Q: How does a binder grip a surface that mixes arginines, which are charged and like water, with greasy side chains that avoid it? That is the problem at this site on an HTH merR-type domain-containing protein from Sphingomonas. The starting design is a 91-residue minibinder.

Target: MSDPLGYHEPEAARILGVAPRTLRRWRQNGAVSYSLTPGGRVRYSDEDLRQLRSRMRVSATVGHTMPPMA

Starting binder: SEEEFLALIEELREAYRRGQYRTVYNQADELALAVLLSGNARALQIVMNLINAAKTEIRRRRRARGGGQEEEEEEEEEEEEEEEEEEEEED

Co-folded model of the target and the binder:
Amino acid sequence: MSDPLGYHEPEAARILGVAPRTLRRWRQNGAVSYSLTPGGRVRYSDEDLRQLRSRMRVSATVGHTMPPMA
Amino acid sequence: SEEEFLALIEELREAYRRGQYRTVYNQADELALAVLLSGNARALQIVMNLINAAKTEIRRRRRARGGGQEEEEEEEEEEEEEEEEEEEEED
């Protein structure tokens, strides 16, 4: 069950379609946004997931240009 | 550069065709960070698909052998332990 403050990392990874190990590596390298619970646990808000998902989107103009950085 | 990413992706696709799924899983995971930081969403989508496909094939190969809890499961078990640990702490 997800925390009302956001998704924990395995759930966030499942929603994004990435392996949990991959998302953890991105977080540990400062590549994605997240927050901490009062106990210091990682959580991803809906907005965090939306922002990351937008960086994964490929433009509908296939073959024209590669999308810029999200 | 995009050409460099595409070349690495092709190498990973060849490894995947040879059944080297663990190699693909590990190397694509490392490549994914670089691609994410570059902002190349098309290459990122391709790399993420390779990670997921390789993980799926690792699981299928494990089940086909009838011993899905052997040494090759080590990295997947670490991911599952982290998932279980975080779920427990949410409650």

A: It has to match charge and shape together. Every structure and outcome here is computed, with effects judged from a modelled interface and nothing measured in a lab. Each round mutates the baseline, the best design so far.

Q: What does Y25R, in the binder's second helix, do?

A: Predicted binding is reduced. The tyrosine lies against target R21 and makes a backbone hydrogen bond to it. Arginine instead brings positive charge near R21, probably repelling it, and the binder shifts.

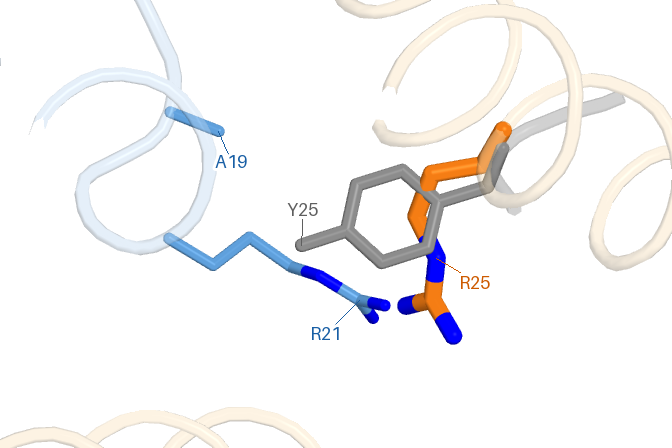
Y25R near target A19 and R21, with the old side chain gray, the new one orange and target residues blue. These views use one predicted model apiece and draw its polar contacts as dashes; some don't hold up in repeat predictions, and the text doesn't count them.

Q: And D29R with L33N, on the same helix?

A: The modelled interaction gets much weaker, with no reliable placement of the binder. Binder D29 normally forms salt bridges with target R21 and R25 and a hydrogen bond to T22, while binder L33 rests on target R25, W26 and N29. Either the reversed charge or the lost hydrophobic surface could be responsible.

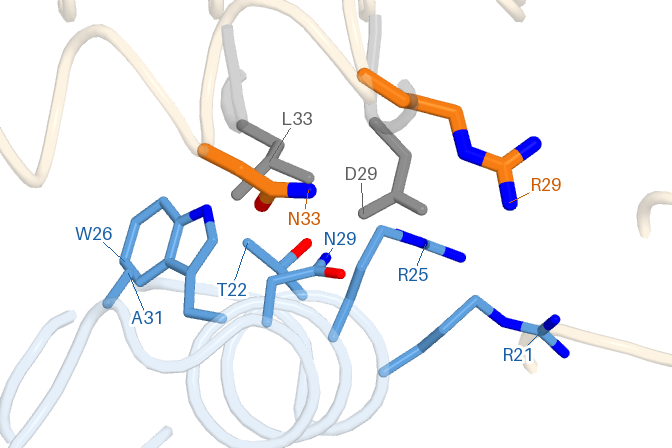
D29R and L33N with target R21, T22, R25, W26 and N29.

Q: What about L36A, a turn further along?

A: It is expected to hurt badly. The leucine touches target W26 and R55, and with alanine the docking becomes uncertain. A methyl group is probably too small to fill that space.

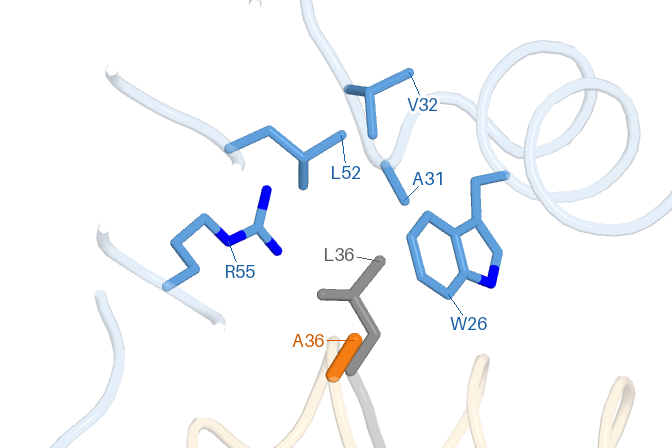
L36A overlaid on the earlier pose, with target W26, A31, V32, L52 and R55.

Q: How does E90Q, in the binder's tail, fare?

A: Predicted binding is essentially unchanged. Glutamate touches target D3 and pairs with R43, whereas neutral glutamine lies against target R41. The pose moves and binder Y25 loses its backbone hydrogen bond, yet the tail's salt bridge seems dispensable. The baseline stays.

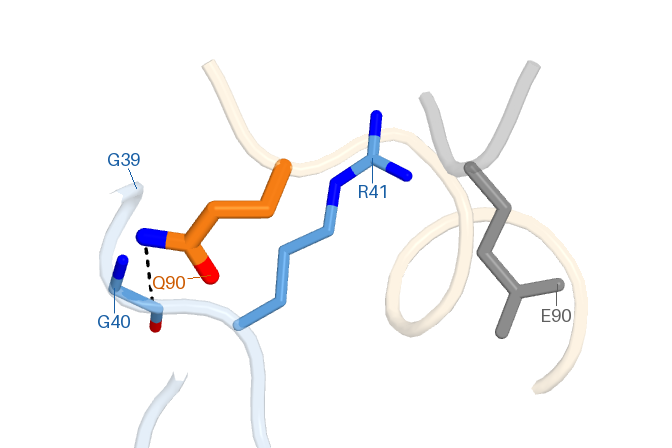
E90Q near target G39, G40 and R41, with the old binder overlaid on the new pose.

Q: What of E30K in helix 2 with E82Y in helix 4?

A: The modelled interaction holds about level, so neither is kept. Binder residue 30 only grazes target R25, whichever its charge. Binder residue 82 trades a salt bridge with target R24 for glancing contact with P20 and R21, suggesting that bridge adds little.

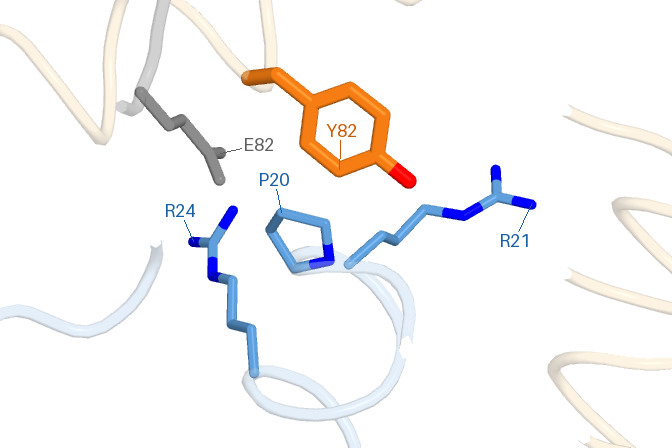
E82Y beside target P20, R21 and R24.

Q: What happens with D29S?

A: It is predicted to impair binding severely, and no dependable pose emerges. Serine can hydrogen bond, but it is shorter and uncharged, so it presumably cannot replace the aspartate's hold on target R21 and R25.

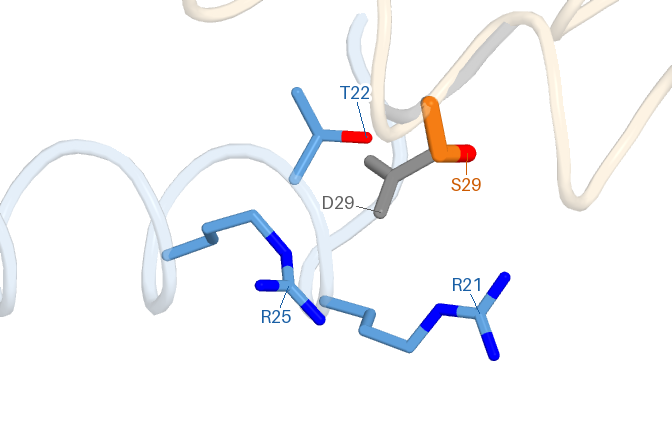
D29S with target R21, T22 and R25.

Q: And L33K together with A43P in helix 3?

A: Predicted binding falls sharply, leaving the binder's position unresolved. Lysine would put positive charge where leucine meets target R25 and W26. Binder A43 has no consistent target contact, but proline could distort its helix, so the cause is ambiguous.

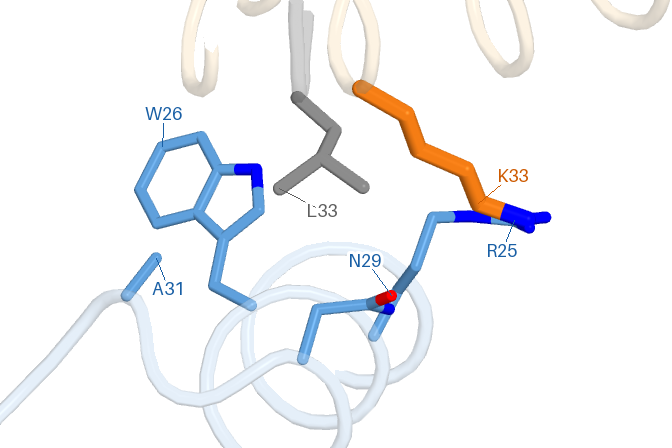
L33K overlaid on the earlier pose, with target R25, W26, N29 and A31.

Q: How about D29N with E79K in helix 4?

A: The pair is expected to hurt. Asparagine keeps the hydrogen bond to target T22 but forms neither salt bridge. The binder shifts, and its Y25 and N26 let go of target R21. Binder residue 79 loses only faint contact with target P20 and R21, so the missing charge at 29 is the likelier cause.

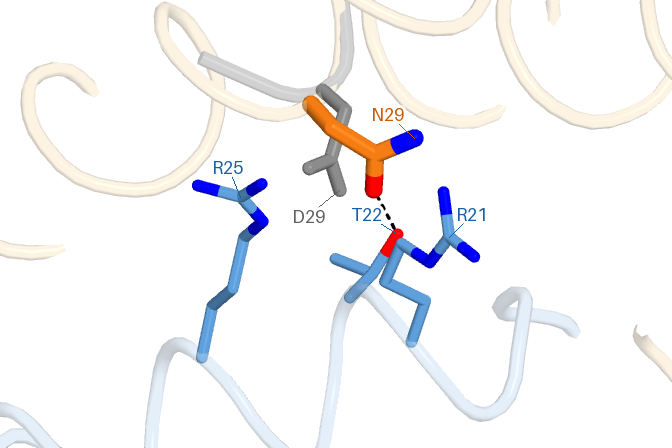
D29N with target R21, T22 and R25.

Q: What do L33A and E90D do together?

A: They greatly weaken the modelled interaction, and no trustworthy arrangement remains. Alanine removes most of the side chain covering target W26, while aspartate shortens the acid that reaches target R43. Since E90Q is tolerated, suspicion falls on L33A.

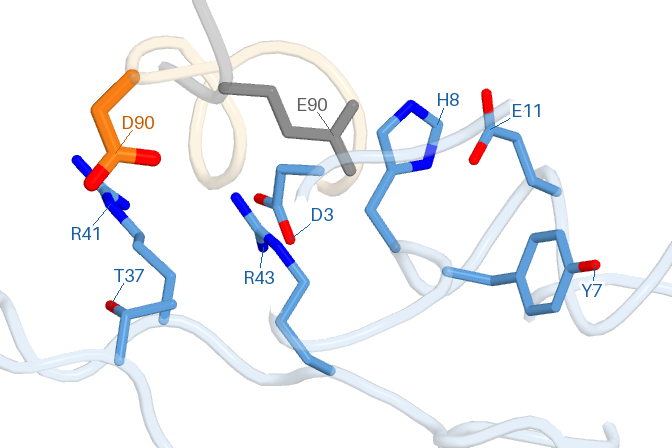
E90D with target residues including D3, R41 and R43.

Q: And E89Q, also in the tail?

A: Predicted binding stays about the same. The salt bridge to target R41 gives way to a backbone hydrogen bond, with packing retained, and binder M48 loses touch with target W26. This charge also looks optional, and the baseline stands.

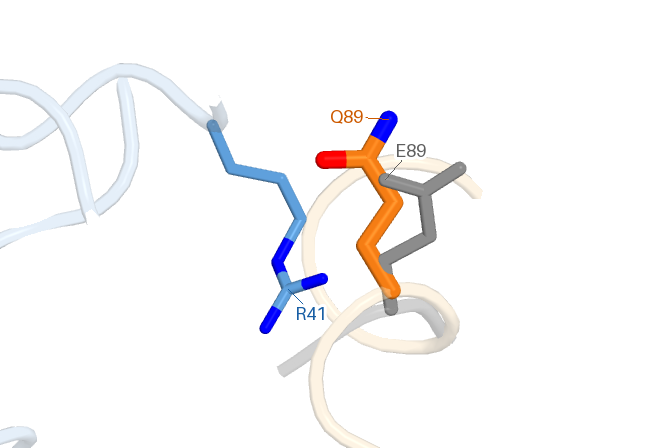
E89Q beside target R41.

Q: What about Y25E with R42F in helix 3?

A: The modelled interaction gets weaker. Glutamate might seem a natural partner for target R21, but it finds no lasting contact. Binder residue 42 touches target V58 before and after. As the pose shifts, binder L36 and E84 gain contacts, but binder D29 loses its bridge to target R21, and binder M48 leaves target M56. Losing the tyrosine may matter, though it is not isolated here.

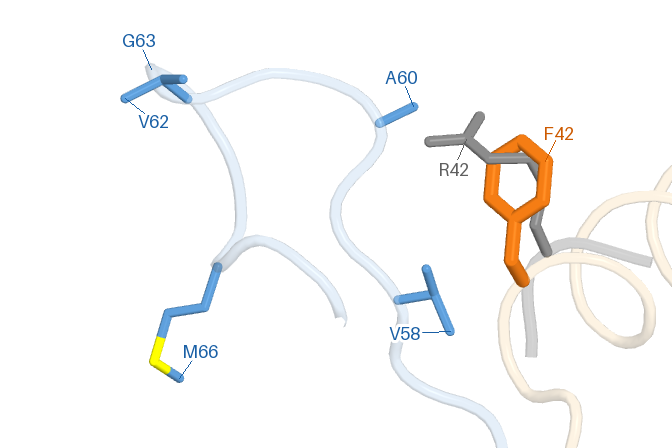
R42F near target V58, A60, V62, G63 and M66.

Q: Does reversing a tail charge with E90R matter?

A: Predicted binding hardly changes. Arginine gives up the contacts with target D3 and R43 and merely brushes G39 in a shifted pose, further suggesting that this position contributes little. It is not kept.

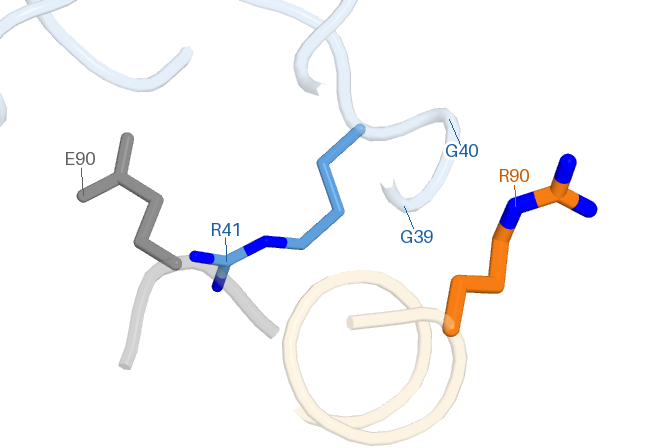
E90R near target G39, G40 and R41, with the old binder overlaid on the new pose.

Q: And L33A alone?

A: It is expected to hurt greatly, and the binder has no well-defined placement. Trimming this leucine is therefore damaging by itself, probably because it covers target W26 and the neighbouring R25 and N29.

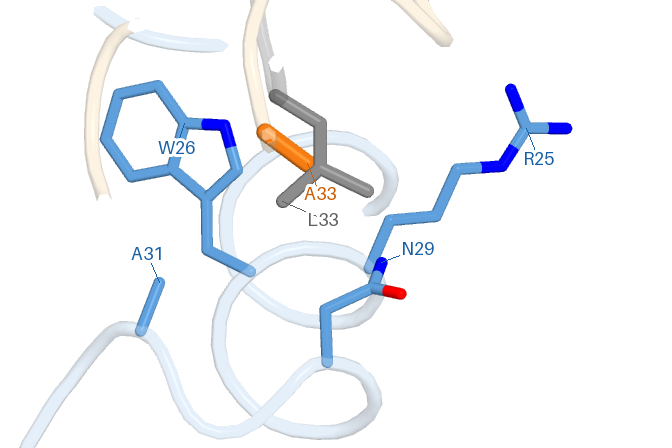
L33A with target R25, W26, N29 and A31.

Q: What comes of L36V with I51S in helix 3?

A: Predicted binding is reduced. Valine touches target W26 and A31 and makes a backbone hydrogen bond to target R55, while serine loses the isoleucine's light contact with target A19 and T22. The pose shifts, costing binder Y25 and N26 their hydrogen bonds to target R21, and binder M48 its contact with target M56. Either smaller side chain could contribute.

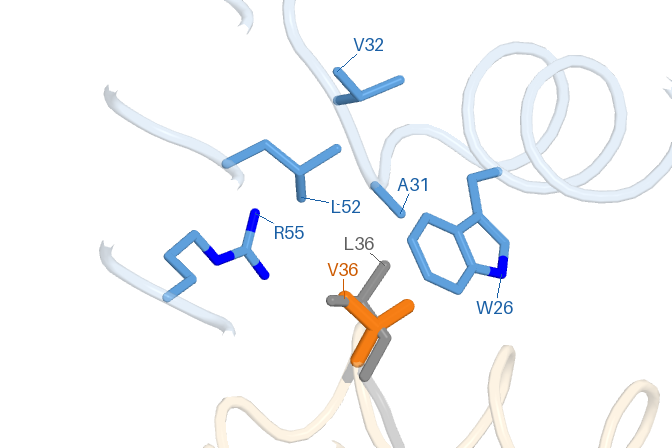
L36V with target W26, A31, V32, L52 and R55.

Q: What comes of L36F with K55R in helix 3?

A: Predicted binding is improved, and this becomes the baseline. Phenylalanine keeps the leucine's contacts with target W26 and R55 and also reaches A31, V32 and L52, although binder A32 and M48 lose contact with target W26. Binder residue 55 only skims target A19 and P20 either way. A ring filling the hydrophobic pocket is the likely explanation, consistent with the smaller residues' results, but neither mutation is tested alone.

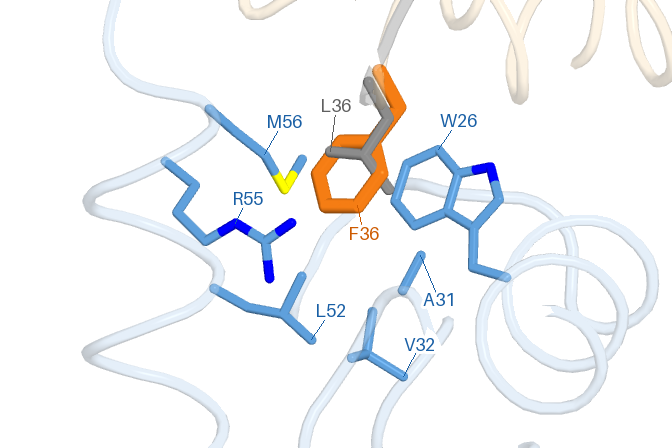
L36F among target W26, A31, V32, L52, R55 and M56.

Q: How does M48I, in helix 3, fare on that baseline?

A: The modelled interaction gets stronger, and the mutation is carried forward. Methionine touches target V18 and M56, whereas isoleucine touches only V18. A stiffer, branched side chain may fit better, but the contacts do not explain the gain.

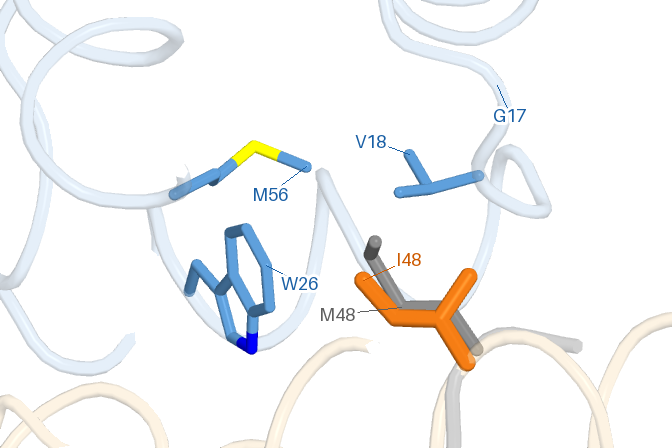
M48I with target G17, V18, W26 and M56.

Q: And A41F in helix 3 with E78D in helix 4?

A: They are predicted to impair binding greatly. Alanine sits against target M56 and V58. Phenylalanine touches target R55 and M56 instead, and binder L44 loses its contact with target M56. Binder residue 78 gives up only a marginal touch on target R21, so crowding by the ring seems the likelier cause.

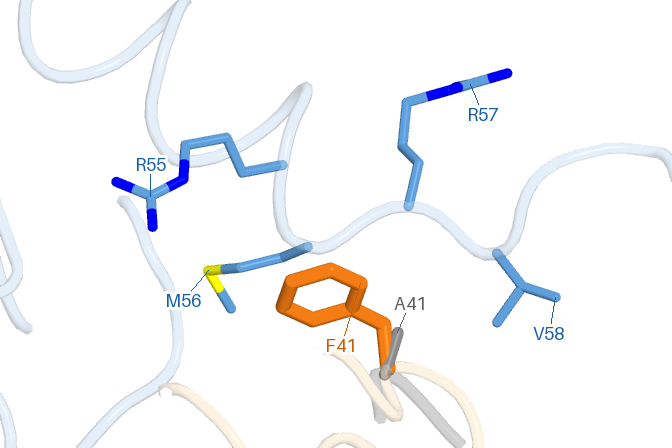
A41F with target R55, M56, R57 and V58.

Q: Which design comes out best?

A: The one carrying L36F, M48I and K55R. Its predicted binding is much improved over the start, and its interface is modelled with confidence.

Final binder: SEEEFLALIEELREAYRRGQYRTVYNQADELALAVFLSGNARALQIVINLINAARTEIRRRRRARGGGQEEEEEEEEEEEEEEEEEEEEED

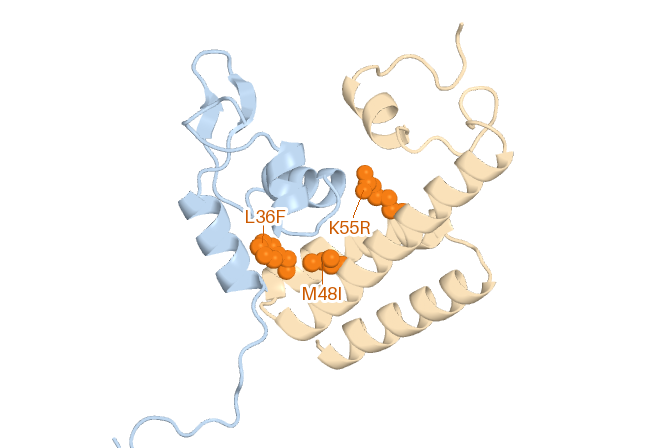
The final complex, with the target pale blue, the binder pale orange and side chains that differ from the start as orange spheres.

Q: What does this target want from a binder?

A: The predictions favor an acidic anchor beside a close-fitting hydrophobic patch, built on helices 2 and 3. On the polar side, binder D29 pairs with target R21 and R25, binder Y25 and N26 also hold R21, and binder N52 hydrogen bonds to the backbone of target G17.

On the hydrophobic side, they favor leucine at binder position 33 and a large ring at 36, both against target W26. Binder L44 covers target W26 and M56, isoleucine at binder 48 meets target V18, and binder 41 probably needs to stay small beside target M56 and V58.

The predictions argue against removing the charge at binder 29, replacing the tyrosine at 25 with a charged residue, or shrinking 33 or 36. The salt bridges from binder 82, 89 and 90 appear to matter little.